# Nanobody mutations against a Burkholderiales integrase DNA-binding domain-containing protein

Target, an integrase DNA-binding domain-containing protein from Burkholderiales: MYVAVSPAGALSFRYDYRMSGRRETLVIGRYDPDIGAKRGRNPDDLDYGMSLSLTEARLLLARAWRLVEHGESPRATVAANAS

Starting nanobody, numbered sequentially along the chain: QVQLVESGGGLVQAGGSLRLSCAVSGRIDGDYFDGWFRQAPGKEREFVATISWSGSIILYADSVKGRFTISRDTAKNMVFLQMNSLKIEDTALYYCAVILRRNDEYRIGPGGPDYWGQGTQVTVSS

Folding the sequences together gives this model.
């Protein structure tokens, strides 16, 4: 996982992984550096595409990593849920 | 051709302060981010702090926010990390890094930097 910074200063959490030999990228969500780990949002209320703290983004990364471990594309799963 | 040389590491008691310096030499086309990363023995290298060329974007790891301050002297081509209220868990080899724009973005993470220094050791004792 890394933070991507655009020239305009937009901040996003990204996860690069390989799926069947090809590289894919999941956008986990927006990075808000003002959200502290002590804000105490319920992890079950977190979803991809939200404004997230670094700690919250790591929780969503762990979910995406488990999908990849089981041969499932996190990007395809997130796109299916958004439509 | 780009060289990064860290200095200012050392031994310090918990609660103390250190200031790390990074001299950046060589030619870099365009704006870039400077960053500090650290690696403790047996751990992965982790992000600590980064600053944009203009200084308008500054990011810190949660574990150092409020204690560490990154700054830049563009005239001297130097980057600094002021480390206050040091803890034993801050013990690590600290690396300066340069992050170039790739695909119209800057990637802040262990795999993002294009150039690394050799590191300077920070040891915090009780």
């Amino acid at each position: 996982m890394y933070v991507a910074v655009s020239p305009a200063g937009a901040l996003s959490f990204r996860y690069d992984y390989r799926m069947s030999g090809r590289r894919e990228t999941l956008v986990i969500g927006r990075y808000d550096p003002d959200i502290g780990a002590k804000r105490g949002r319920n992890p079950d209320d977190l979803d991809y595409g939200m404004s997230l703290s670094l700690t919250e983004a790591r929780l969503l990364l762990a979910r995406a990593w488990r999908l990849v471990e089981h041969g499932e594309s996190p990007r395809a799963t997130v796109a299916a849920n958004a439509s | 051709q780009v060289q990064l040389v860290e200095s200012g590491g050392g031994l310090v008691q918990a609660g103390g302060s250190l200031r790390l310096s990074c001299a950046v030499s060589g030619r870099i086309d365009g704006d870039y981010f400077d960053g500090w990363f650290r690696q403790a023995p047996g751990k992965e290298r982790e992000f600590v702090a980064t600053i944009s060329w203009s200084g308008s974007i500054i990011l810190y790891a949660d574990s150092v926010k409020g204690r560490f301050t990154i700054s830049r002297d563009t005239a001297k081509n130097m980057v600094f990390l002021q480390m206050n209220s040091l803890k034993i868990e801050d013990t690590a080899l600290y690396y300066c890094a340069v992050i170039l724009r790739r695909n119209d973005e800057y990637r802040i993470g262990p795999g993002g930097p294009d150039y690394w220094g050799q590191g300077t050791q920070v040891t915090v004792s009780s």

All structures and binding outcomes here are computed predictions, not measurements.

## Y to Q at position 106, R to W at position 107

Introduced into the binder, these CDR3 mutations give a severely compromised predicted affinity. In the starting design, Y106 rests against target V5 and forms a backbone hydrogen bond with it, while R107 touches target Y2 and makes a salt bridge with D16. The candidate has no reliable placement. Losing the aromatic ring, the positive charge or both may be responsible. The start remains the working design.

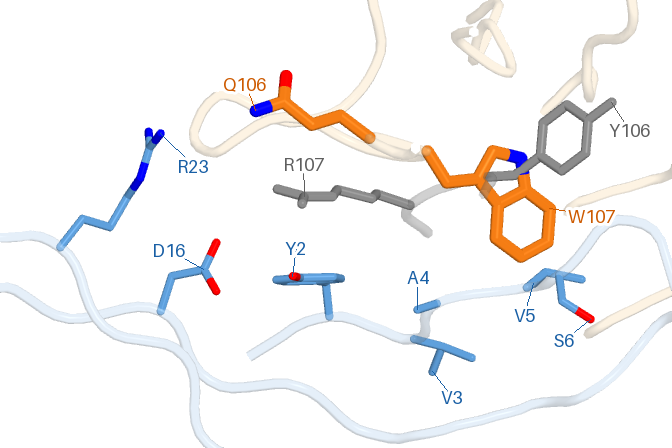
Y to Q at position 106 and R to W at position 107, overlaid on the earlier pose near target Y2, V5 and D16, with old side chains gray, new ones orange and target residues blue. The close-ups each come from a single predicted structure, whose polar contacts are dashed; a bond that most other predictions lack is treated as absent in the text.

## L to I at position 59, R to Y at position 107

This candidate is thought to be less able to bind the target. L59 in CDR2 lies against target L11, Y31 and P33, whereas the beta-branched isoleucine reaches only L11. Binder Y107 touches target Y2 and A4 but lacks the salt bridge with D16. Binder I57 settles closer to target V5 and G9, apparently without making up for these losses. Neither mutation is kept.

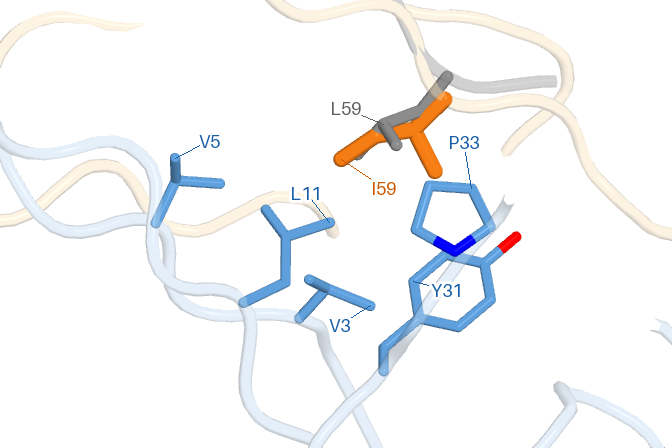
L to I at position 59, with target L11, Y31 and P33.

## I to R at position 57, G to D at position 111

With these mutations, the binder is predicted to hold the target more loosely. I57 in CDR2 only grazes target V5 and G9, and arginine hydrogen-bonds to the G9 backbone. Position 111 in CDR3 has no lasting target contact with either residue. Despite the new bond, both mutations are dropped, and the contacts do not explain the decline.

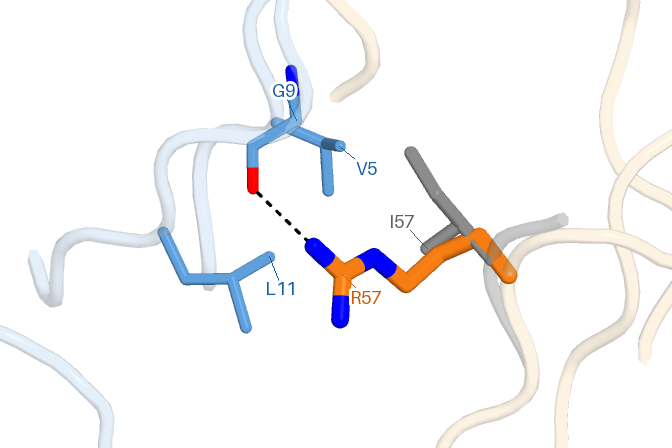
I to R at position 57, with target V5, G9 and L11.

## I to Q at position 57, L to P at position 100

Under this pair, the interface is expected to weaken. Binder Q57 brushes target V5 and G9 much as isoleucine does, and CDR3 position 100 makes no stable contact before or after. Proline restricts the backbone and might distort the loop, though the contacts offer no explanation. The working design stands.

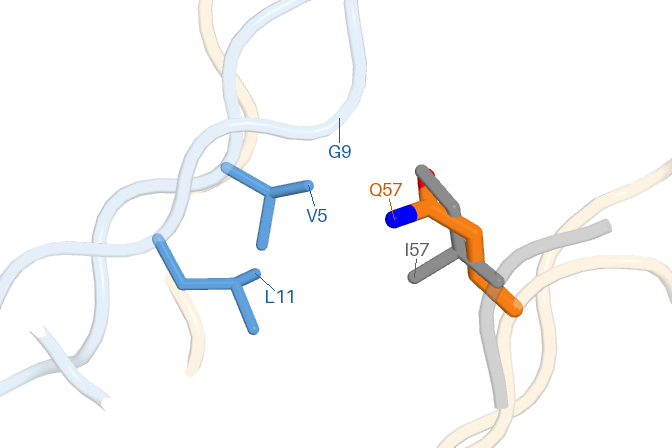
I to Q at position 57, with target V5, G9 and L11.

## I to Y at position 57, E to R at position 105

Swapped into the working design, these mutations impair predicted binding. The binder docks differently, with Y57 against target D44 instead of near V5 and G9. E105 in CDR3 forms a salt bridge with target R14, while R105 finds no lasting partner. Reversing the charge opposite R14 plausibly disfavors the original pose. The candidate is set aside.

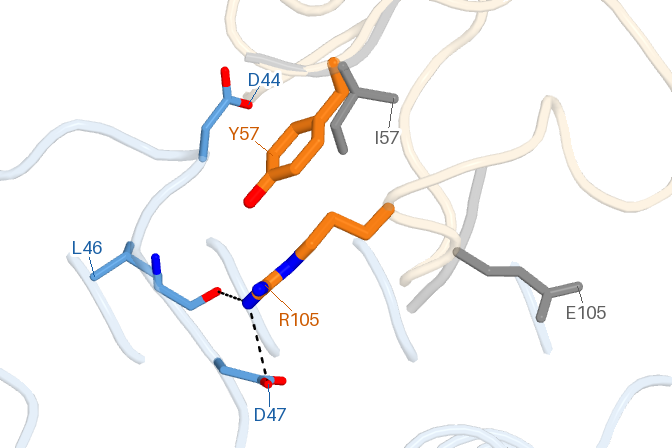
I to Y at position 57 and E to R at position 105, with the old binder overlaid on the new pose near target D44, L46 and D47.

## E to W at position 105, R to M at position 107

Introduced together, these mutations leave the modelled affinity badly compromised, with no trustworthy pose. Binder E105 and R107 pair with the oppositely charged target R14 and D16, and neither tryptophan nor methionine can form such a salt bridge. That loss is a likely cause, although the two mutations cannot be separated. Neither carries forward.

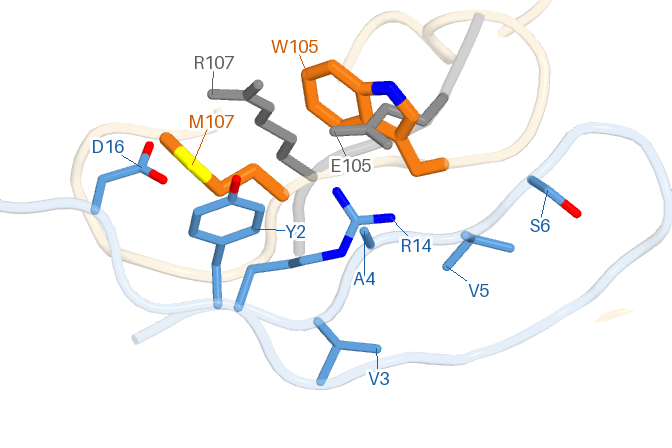
E to W at position 105 and R to M at position 107, overlaid on the earlier pose near target Y2, R14 and D16.

## I to A at position 57, D to N at position 104

This variant is expected to be less able to bind. The short binder A57 gives up the slight contact with target V5 and G9. In CDR3, N104 sits against target P7 as aspartate does, but without the charge. The smaller nonpolar surface at 57 may matter, though the contact differences are modest. The working design is unchanged.

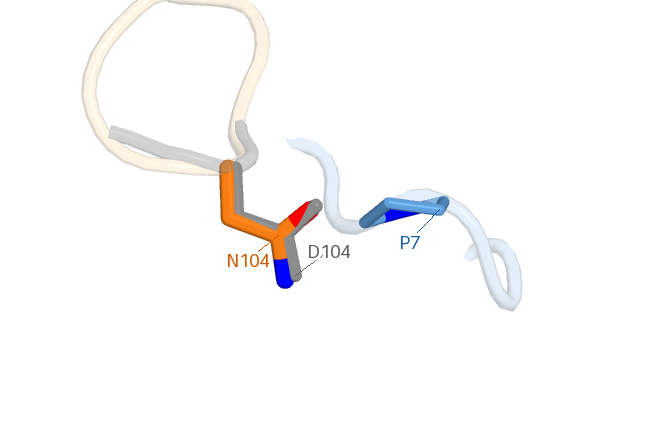
D to N at position 104, with target P7.

## Y to F at position 106, I to T at position 108

The prediction for this pair is much looser binding, and the complex cannot be placed with confidence. In the working design, Y106 and I108 make backbone hydrogen bonds with target V5 and V3 respectively, as in the edge of a beta sheet. The I108 side chain also covers both valines. Phenylalanine lacks only a hydroxyl, while threonine is smaller and more polar than isoleucine, so it may be the bigger disturbance. Both are discarded.

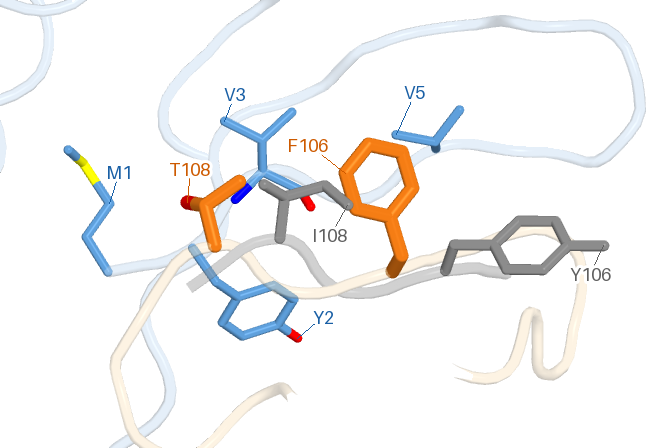
Y to F at position 106 and I to T at position 108, overlaid on the earlier pose near target V3 and V5.

## D to L at position 104, E to Q at position 105

Under these mutations, the predicted interface is neither clearly stronger nor weaker. The pose changes, however. Binder L104 meets target D44 rather than P7, and Q105 has no stable contact in place of the salt bridge to target R14. The tie therefore does not show that the original pose can do without that bridge. The working design stays.

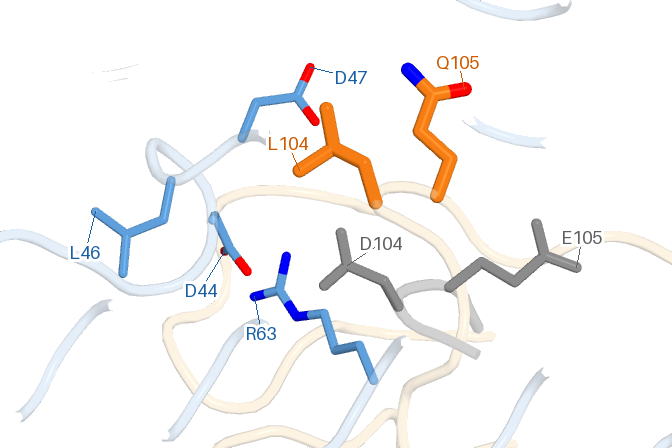
D to L at position 104 and E to Q at position 105, with the old binder overlaid on the new pose near target D44, L46, D47 and R63.

## L to W at position 59, R to P at position 107

Placed in the working design, this pair greatly impairs modelled binding, and no dependable pose emerges. Tryptophan may be too bulky for the patch of target L11, Y31 and P33 that binder L59 occupies. Proline at 107 cannot pair with target D16, and it removes a backbone NH between the two strand-pairing binder residues. Neither is adopted.

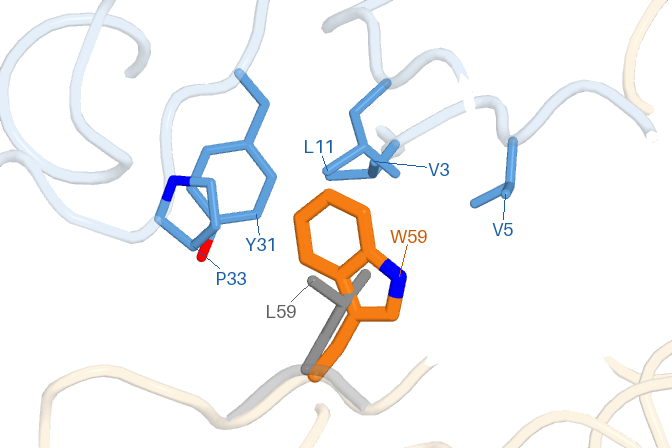
L to W at position 59, overlaid on the earlier pose near target L11, Y31 and P33.

## L to V at position 59, E to D at position 105

These mutations give a sharply reduced predicted affinity and leave the binder's placement uncertain. Both keep their chemical character but shorten the side chain. Binder V59 may fall short of target Y31 and P33, and D105 may meet target R14 in a less favorable geometry. The candidate is not retained.

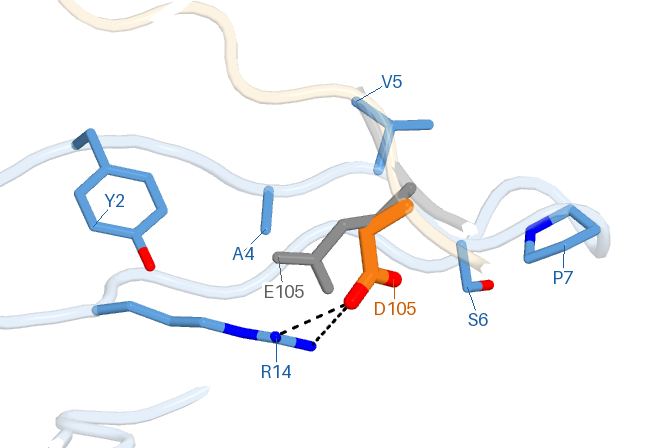
E to D at position 105, with target V5, P7 and R14.

## I to W at position 57, R to V at position 101

This candidate is thought to be far less able to bind, and it has no convincing pose. Tryptophan might crowd target V5 and G9, which binder I57 only skims. In CDR3, valine may lack the length that lets R101 lie against target P7. With either explanation possible, both mutations are left behind.

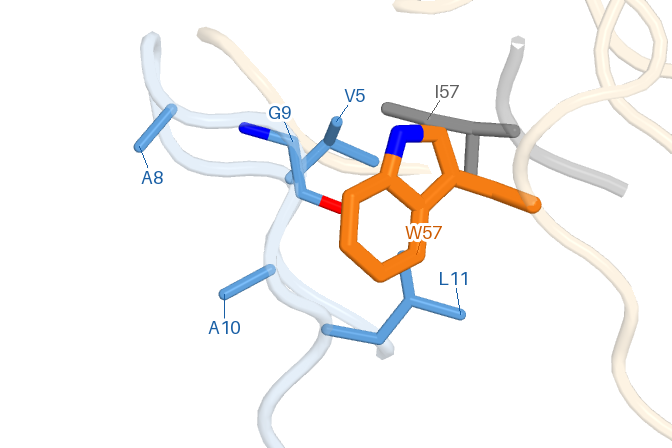
I to W at position 57, with target V5, G9 and L11.

## G to D at position 111, G to N at position 112

With this pair, the binder is predicted to hold the target more tightly. Neither CDR3 glycine has a lasting target contact. D111 still has none, but N112 now lies against target Y2. Meanwhile, binder I108 loses its side-chain contacts with target V3 and V5, and binder R107 comes close to the like-charged target R14.

The Y2 contact may outweigh these costs, and replacing glycines may stiffen the loop, but neither mutation is isolated. The candidate becomes the working design.

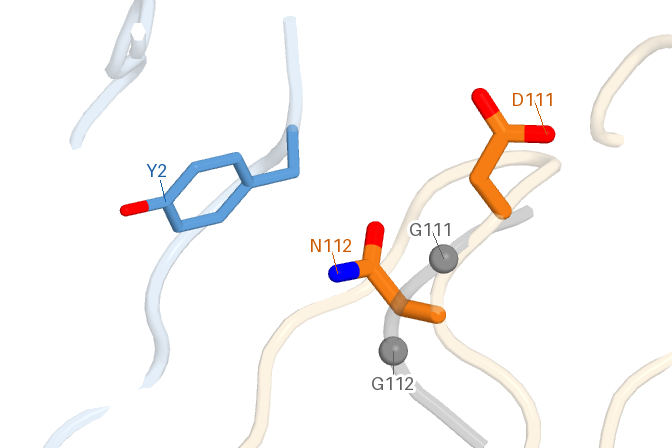
G to D at position 111 and G to N at position 112, with target Y2.

## D to Y at position 104, E to D at position 105

Under these mutations, the interface is expected to become much weaker. Binder Y104 only brushes target V5, S6 and P7, where aspartate sits against P7. D105 keeps the salt bridge with target R14, and binder R107 no longer approaches that arginine, so the contacts hardly account for a drop this large. Aspartate at 105 has now appeared twice with a steep decline, suggesting that length matters as well as charge. Neither mutation is kept.

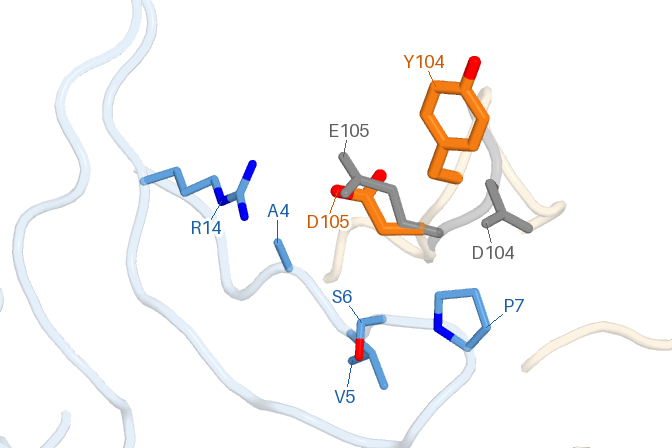
D to Y at position 104 and E to D at position 105, with target V5, S6, P7 and R14.

## I to L at position 57, D to E at position 104

Swapped into the working design, these mutations boost predicted binding. Binder L57 nestles against target V5 and L11, where isoleucine only grazes V5 and G9. Leucine branches farther from the backbone, which may suit this nonpolar patch. Binder E104 keeps the negative charge but trades a firm contact with target P7 for light ones with S6 and P7. The contacts point toward L57, without separating the two. Both enter the working design.

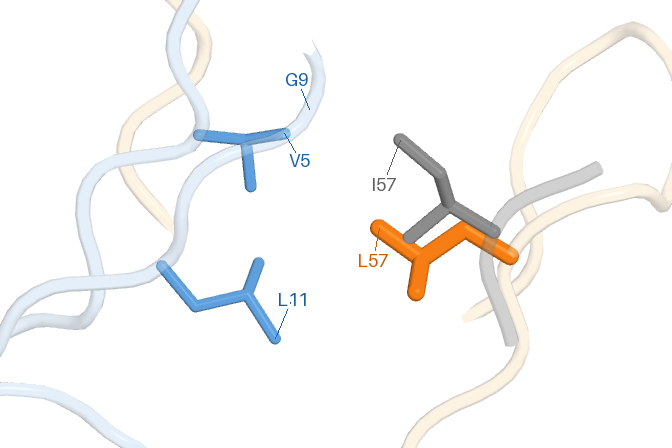
I to L at position 57, with target V5, G9 and L11.

## F to L at position 33, L to W at position 59

Introduced into the binder, this pair severely lowers the computed affinity, and no reliable pose is found. F33 in CDR1 rests against target V5, which the smaller leucine may cover less well. Binder L59 now contacts target Y31 and P33. This second large decline with tryptophan there fits a site with limited room, although each case includes another mutation. The working design is retained.

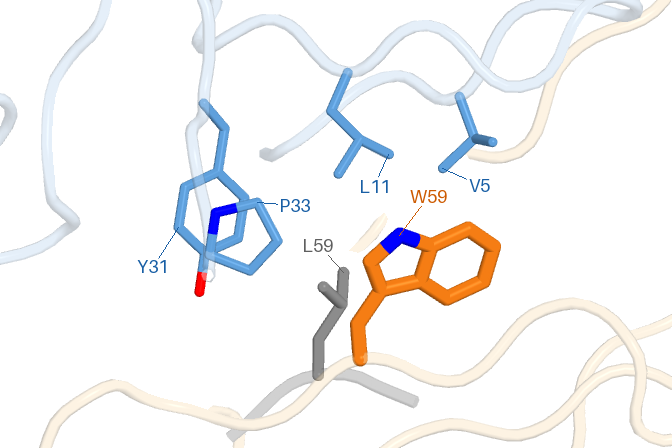
L to W at position 59, with target L11, Y31 and P33.

## The final design and what the target favors

The best design overall carries I to L at position 57, D to E at position 104, G to D at position 111 and G to N at position 112. It is predicted to bind far better than the start, with moderate confidence in its interface.

Final sequence: QVQLVESGGGLVQAGGSLRLSCAVSGRIDGDYFDGWFRQAPGKEREFVATISWSGSLILYADSVKGRFTISRDTAKNMVFLQMNSLKIEDTALYYCAVILRRNEEYRIGPDNPDYWGQGTQVTVSS

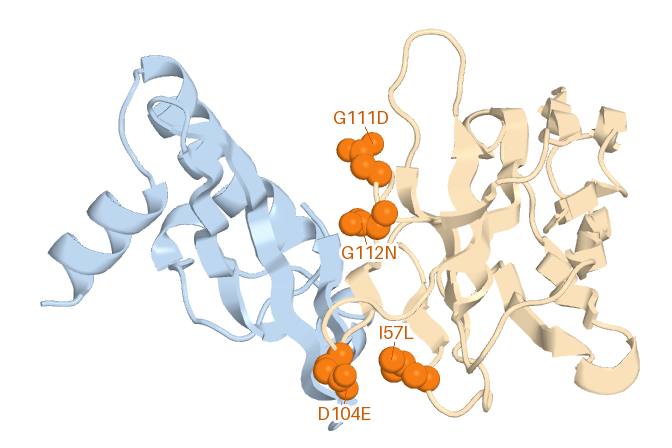
The final complex, with the target pale blue, the binder pale orange and side chains that differ from the start as orange spheres.

The predictions favor a CDR3 that pairs with the target's N-terminal strand, through backbone hydrogen bonds from binder Y106 to target V5 and from binder I108 to target V3. Nonpolar side chains surround this pairing: binder F33, Y106 and L57 cover target V5, and L57 also reaches L11. Binder L59 fits against target Y31 and P33. In the framework, F47 meets target L54, while D62 hydrogen-bonds to target T55 and K65 to the target P33 backbone. These framework positions remain untested.

The modelled pose also favors glutamate at 105 opposite target R14, with binder R107 and N112 against target Y2. Every candidate replacing R107 fares worse, although its salt bridge to target D16 is not among the final contacts.

Since all mutations come in pairs, the cautions are provisional. The predictions argue against bulky or beta-branched residues at binder position 59, polar, tiny or aromatic residues at 57, a shorter or positively charged side chain at 105, and disturbing the strand-pairing stretch from 106 to 108.